A nanobody against a Klebsiella antirestriction protein

This site on the Klebsiella antirestriction protein poses a mixed chemical problem. Its largely helical surface sets aromatic rings, which offer nonpolar packing, beside lysines, whose charges are costly to cover without a partner.

Target sequence: MKVKKIPQRQRMSFLPSLFGGYFLTGESFVFGFMDKYAKDYTGGHYEFMKAENGAMYLKPDNGYYLSLPNYFNEVISADFCGIIATSYALNWLIHKAHIKGNDQLFNLLLDRNQKLNDYIGTFKDKDYDLVKFAIN

Starting nanobody: QVQLQESGGGLVQAGGSLRLSCAASGSILSKFFVDWDRQAPGKQRELVATINPRGYTYYADSVKGRFTISRDNAKNTVYLQMNSLKPEDTAVYYCNAYRPGLRPGEDDYWGQGTQVTVSS

Predicted complex (target, then binder):
Amino acid sequence: MKVKKIPQRQRMSFLPSLFGGYFLTGESFVFGFMDKYAKDYTGGHYEFMKAENGAMYLKPDNGYYLSLPNYFNEVISADFCGIIATSYALNWLIHKAHIKGNDQLFNLLLDRNQKLNDYIGTFKDKDYDLVKFAIN
Amino acid sequence: QVQLQESGGGLVQAGGSLRLSCAASGSILSKFFVDWDRQAPGKQRELVATINPRGYTYYADSVKGRFTISRDNAKNTVYLQMNSLKPEDTAVYYCNAYRPGLRPGEDDYWGQGTQVTVSS
């Protein structure tokens, strides 16, 4: 499945399309996730990525060694780091939308999470298993 | 424990202004996202505005240009300045302070709400 970069000038259409009105929070979650769990991460530029099925994610500038509380410990590409971090952000925001009783936002975020999971489902067996372990 | 208290609500005529305050009992607001949500009777709660720790803001389309969220870290208080008020702005307004993390619901605090009523 092809994935394209969305230009930075489209930030204010991309981020709300991915995270709804919580896009500042969602973006901050992705940055904080990488800061906490990626070895030697010191910030950097993120690309806006969109797959043909409509899955969207933020992509860091490098791959990293990710060490997660679920015992995932692997060197991971920039794309997979971004997919993993974005999946965790979407799941966190889904819970917050549920607690707030914001059904419109909840349904938007569920759709975005499903598209990302469907995109992950197109990966080769090794890559699929790797990413599914990280996000499980 | 962190507690949030909203104030500044009341009854105002359409076209008027109000300033809501969300005061915290601890020094949390400099590190936290702060949302203003509102809920009218029989409606879903909606996000009105947010401010992050760096001072970046977001506004719902229905209030953009009329409402301004701001933070005074010295007073540990977040404000919502509401100008050009409309009857549609009538709701209970809640402040919510939170910090994103792997465990949902951790570091997530709410105020009791303050009523805003805009008469035509």

Nothing here is measured at the bench: the structures and the effect of each mutation are computed predictions. Numbering runs sequentially along each chain, following no antibody scheme.

In the starting model, the binder's Asp35 and Asp37 form salt bridges with target Lys100, while its Asn96 and Asp108 engage target Lys96. CDR3 gathers around target Trp92, and binder Phe33, Leu47 and Tyr58 cover the target's stretch from Gly21 to Ser28. Each mutant is compared with its parent, the best design so far.

F33T and D35Y in CDR1, with G101F in CDR3, are predicted to be very harmful. Binder Phe33 lies against target Leu24, Thr25 and Ser28, whereas threonine only grazes the last two. Tyr35 trades the salt bridge to target Lys100 for contact with Tyr22, and Phe101 loses glycine's backbone hydrogen bond to target Trp92. Any of these losses could contribute.

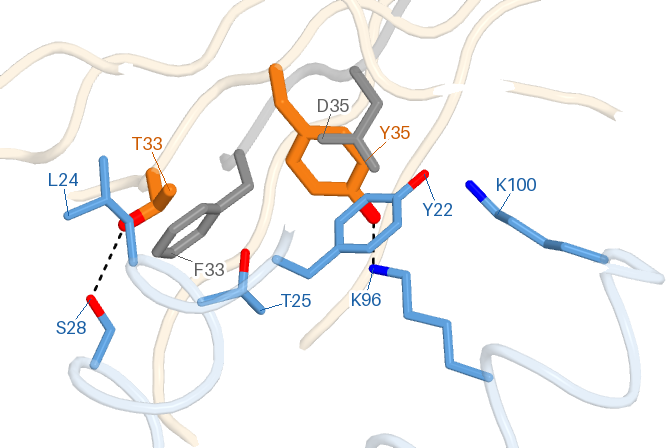
D35Y and F33T near target Tyr22, Thr25 and Lys100, with old side chains gray, new ones orange and target residues blue. Only one of the repeated predictions is pictured each time, with dashes for its possible hydrogen bonds; only those that persist from model to model count as bonds in the text.

With Y58P in CDR2 and Y98W and P100F in CDR3, the modelled interface deteriorates sharply. In the parent, Tyr58 rests on target Gly21 and Phe23, Tyr98 hydrogen-bonds to target Thr25, and Pro100 fits against target Thr25, Phe29 and Trp92. The larger rings may not fit, but the mutant cannot be placed reliably, so its contacts are unknown.

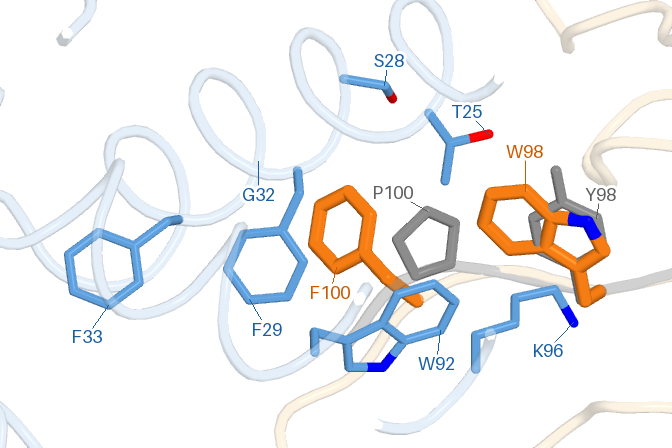
P100F and Y98W superposed on the parent's pose, near target Thr25, Phe29 and Trp92.

Predicted affinity decreases steeply with T57G in CDR2 and N96Y in CDR3. Position 57 just brushes target Leu24 either way. Tyr96 lies against target Lys96 and Lys100 but lacks asparagine's hydrogen bond to Lys96, and binder Pro100 comes off target Thr25 and Trp92. The bulkier residue may be displacing the loop, or glycine may loosen CDR2.

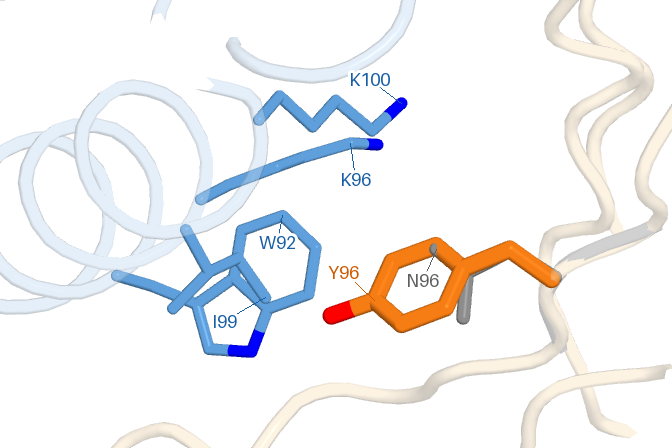
N96Y near target Lys96 and Lys100, with the parent superposed on the mutant's pose.

The combination F33N, Y98L and P104L is predicted to be strongly deleterious. Asn33 gains a hydrogen bond to target Thr25 but gives up Leu24 and Ser28. In CDR3, both leucines contact only target Trp92, so position 98 loses Thr25 and Lys96, and position 104 loses His95. Binder Pro100 also loses its packing. New polar contacts apparently cannot repay so much lost surface.

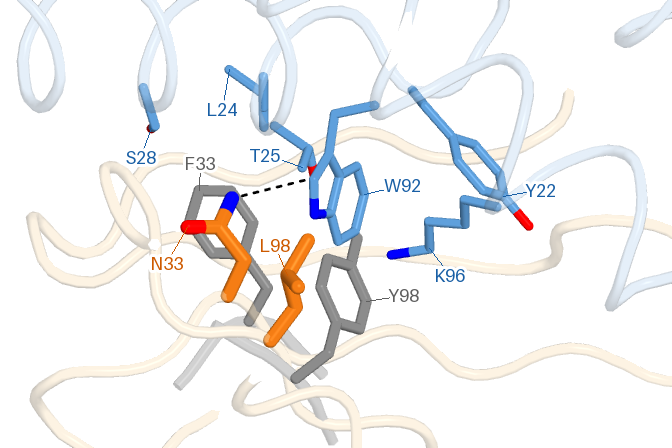
Y98L and F33N beside target Leu24, Thr25 and Trp92.

Y98S, P104N and D108Y, all in CDR3, make the modelled interface deteriorate badly. They remove the ring that spans target Thr25, Trp92 and Lys96, the proline against Trp92 and His95, and the carboxylate paired with Lys96. No dependable pose emerges to show what replaces them.

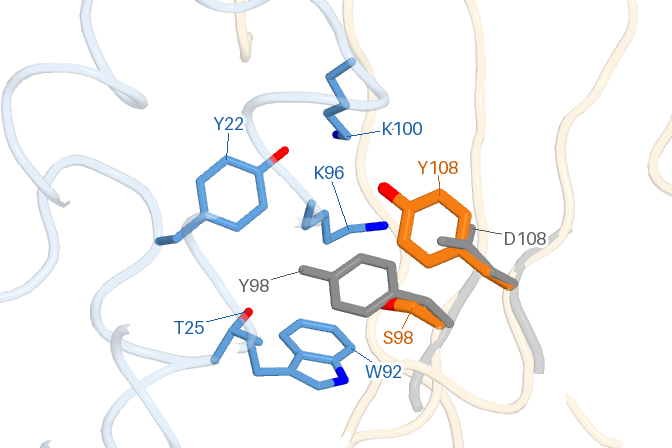
Y98S and D108Y overlaid on the parent's pose, near target Thr25, Trp92 and Lys96.

N52S and T57V, both in CDR2, are predicted to be beneficial. Position 52 makes no persistent target contact before or after, and valine, like threonine, only skims target Leu24. The contacts do not explain the gain. Both mutations pass into the new parent.

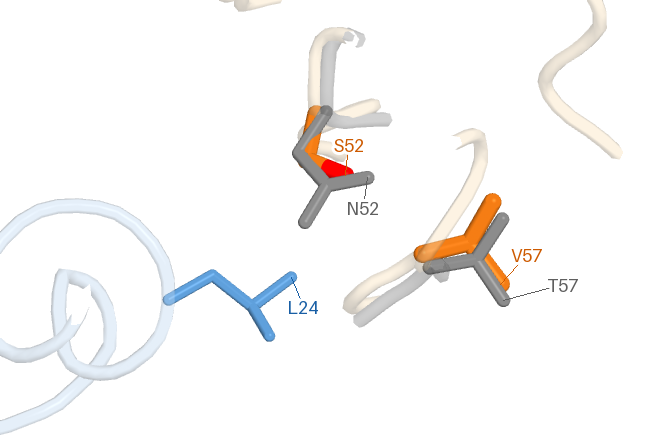
T57V and N52S, shown with target Leu24.

For D35Y, P100W and L102M, predicted affinity decreases greatly. The parent's Leu102, in CDR3, nestles among target Phe33, Tyr37, Pro69 and Tyr88. The mutant swaps it for a more flexible chain, enlarges Pro100 considerably and removes a charge partner of target Lys100. Its placement is too uncertain to say which matters.

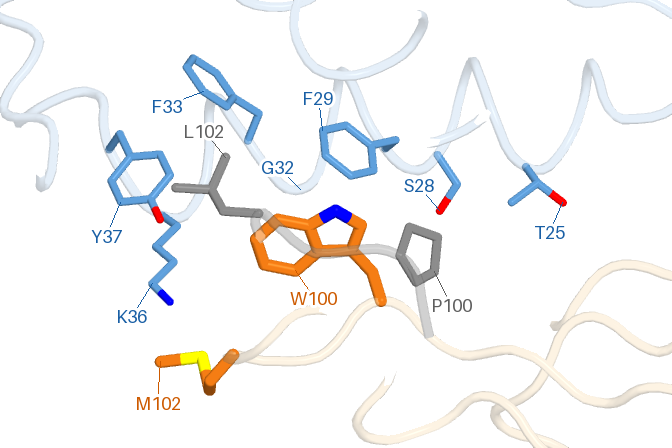
P100W and L102M near target Phe29, Phe33 and Tyr37.

With Y56S in CDR2 and G101M and P104W in CDR3, the modelled interface improves. The partners stay the same: Ser56 meets target Leu24, Met101 keeps the backbone hydrogen bond to target Trp92, and Trp104 lies against target Trp92 and His95. An indole plausibly covers those rings better than proline does, though no mutant isolates it. All three are carried forward.

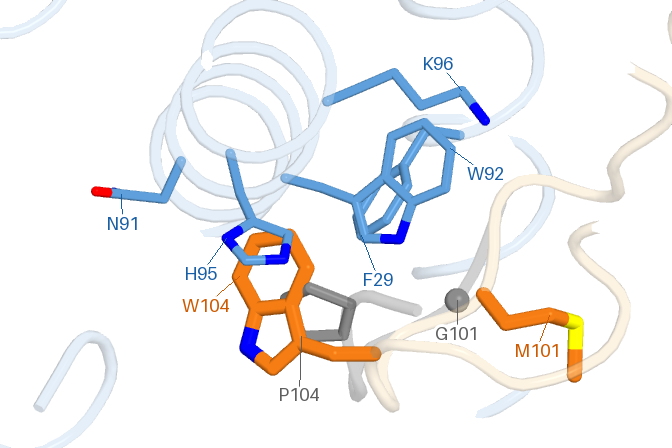
P104W and G101M beside target Asn91, Trp92 and His95.

F33S, M101W and L102M together are predicted to be highly deleterious. Ser33 holds none of phenylalanine's contacts. Trp101 reaches target Phe29, Gly32 and Lys36 but forfeits the backbone bond to Trp92, while Met102 leaves leucine's aromatic patch and hardly reaches Trp92. This suggests a rearranged loop tip whose new packing is poor compensation.

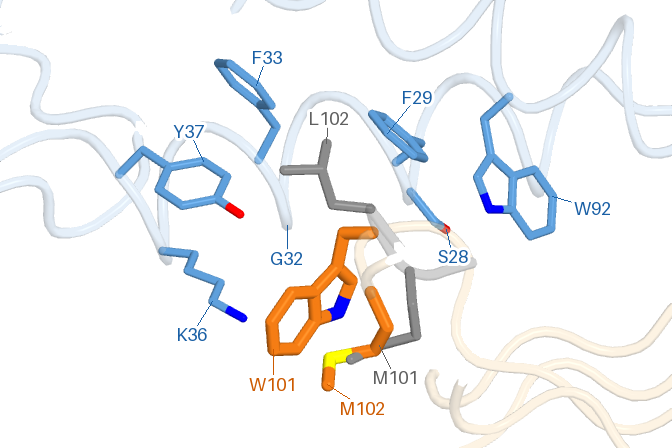
M101W and L102M near target Phe29, Lys36 and Trp92.

Y98D, L102V and W104F bring a large decrease in predicted affinity. Asp98 stays on target Trp92 and forms a salt bridge with Lys96, but loses Thr25. The shorter Val102 finds no lasting contact, and Phe104 keeps target Trp92 without His95. All three side chains shrink, so lost reach is a likely cause.

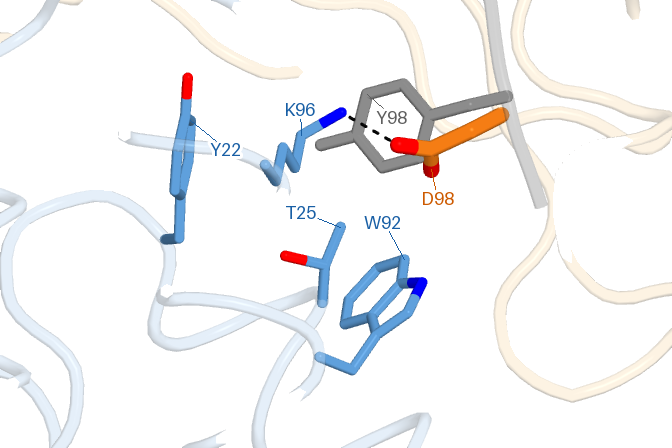
Y98D beside target Thr25, Trp92 and Lys96.

The pair Y98E and L102D is predicted to be harmful. Glu98 bridges to target Lys96 and still touches Thr25, though without tyrosine's hydrogen bond or its Trp92 contact. Asp102 abandons the aromatic patch, as one might expect of a charge, and merely grazes target Lys36. Gains elsewhere, including a hydrogen bond from binder Asn96 to target Lys100, may soften the loss.

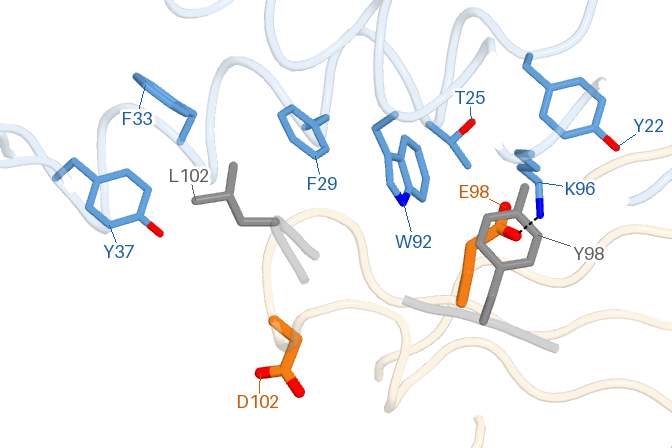
Y98E and L102D near target Thr25, Phe33, Tyr37 and Lys96.

With D35E, Y98F and R99H, the modelled interface deteriorates severely. Glu35 bridges to target Lys96 and Lys100 and hydrogen-bonds to Tyr22, while position 99 in CDR3 remains marginal to target Trp92. Phe98 preserves the ring's packing but loses the hydrogen bond to target Thr25, and binder Asp37, Arg45 and Asn96 stop packing against target Lys100. The missing hydroxyl or a disturbed fit around that lysine may outweigh the added salt bridge.

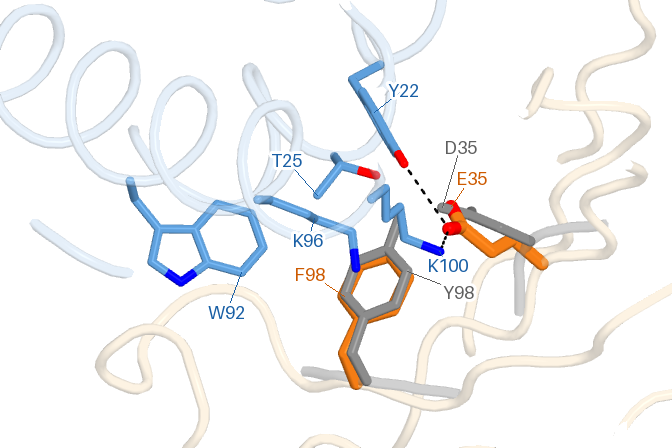
Y98F and D35E with target Tyr22, Thr25, Lys96 and Lys100.

D35F with Y58L is predicted to be very harmful. Phenylalanine cannot replace aspartate's salt bridge to target Lys100, and leucine removes the ring that covers target Gly21 and Phe23. Without a trustworthy pose for the mutant, both explanations remain tentative.

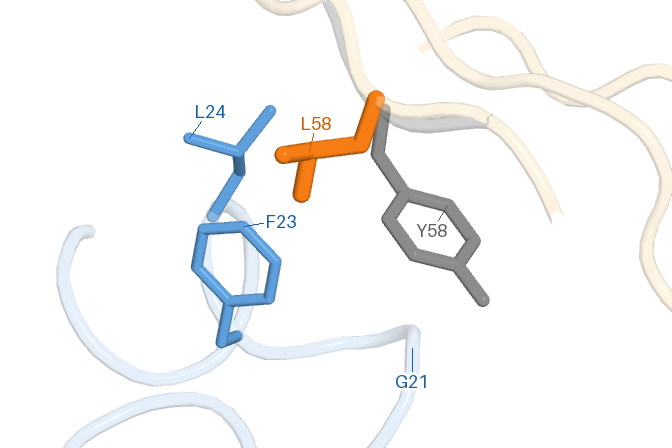
Y58L superposed on the parent's pose, near target Gly21, Phe23 and Leu24.

Predicted affinity increases with K31I in CDR1 and R103N in CDR3. Neither position contacts the target consistently, before or after. Removing two positive charges might ease the approach to a lysine-bearing site, but the contacts offer no explanation. Both mutations are kept.

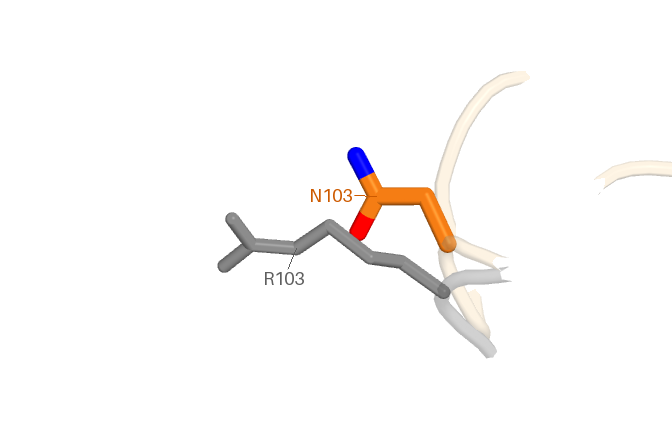
R103N, with no target residue near enough to draw.

D35N and Y98W are predicted to be strongly deleterious. The parent's Asp35 hydrogen-bonds to target Tyr22 and pairs with Lys100; asparagine keeps its shape but not its charge. Tryptophan is bulkier than Tyr98 and lacks its hydroxyl for target Thr25. The mutant settles into no reliable pose, so the two effects cannot be examined.

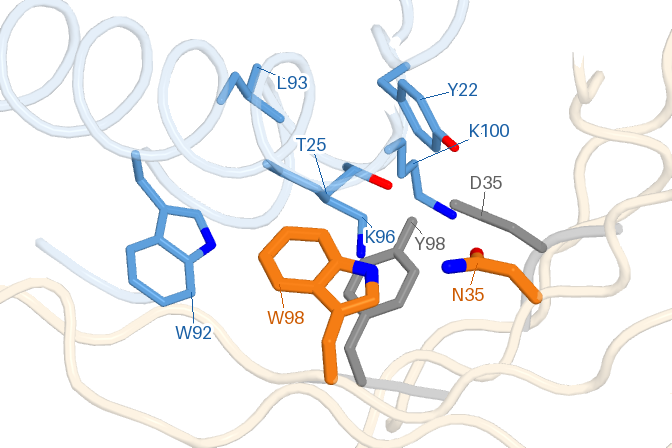
Y98W and D35N overlaid on the parent's pose, near target Tyr22, Thr25, Trp92 and Lys100.

The best design carries K31I, N52S, Y56S, T57V, G101M, R103N and P104W. Its modelled interface improves greatly on the start and is predicted with confidence.

Final nanobody: QVQLQESGGGLVQAGGSLRLSCAASGSILSIFFVDWDRQAPGKQRELVATISPRGSVYYADSVKGRFTISRDNAKNTVYLQMNSLKPEDTAVYYCNAYRPMLNWGEDDYWGQGTQVTVSS

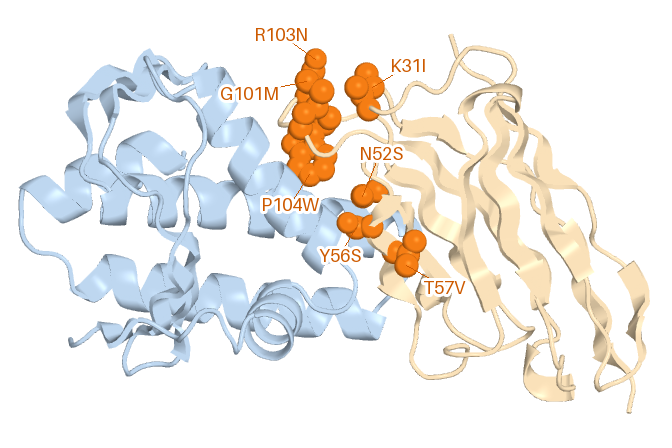
The whole final complex, with the target pale blue, the binder pale orange and side chains that differ from the start as orange spheres.

The predictions favor a binder that answers the target's lysines with short acidic and polar side chains: Asp35 and framework Asp37 for Lys100, and Asn96 and Asp108 for Lys96. They favor rings at binder positions 33 and 58, and a tyrosine at 98 that both packs on target Trp92 and hydrogen-bonds to Thr25. Further along CDR3, they favor compact Pro100, a backbone hydrogen bond from 101, leucine at 102 against target Tyr37, Pro69 and Tyr88, and tryptophan at 104 over target Asn91, Trp92 and His95.

Because the mutations come in groups, these preferences are inferences. Still, every mutant that replaces binder Phe33, Asp35, Tyr98 or Leu102 is predicted to be harmful, even when the change looks conservative. The predictions argue against shrinking those packing residues, neutralizing the acids or crowding binder positions 96 and 100, and they favor changes at the periphery and loop tip that leave the central contacts intact.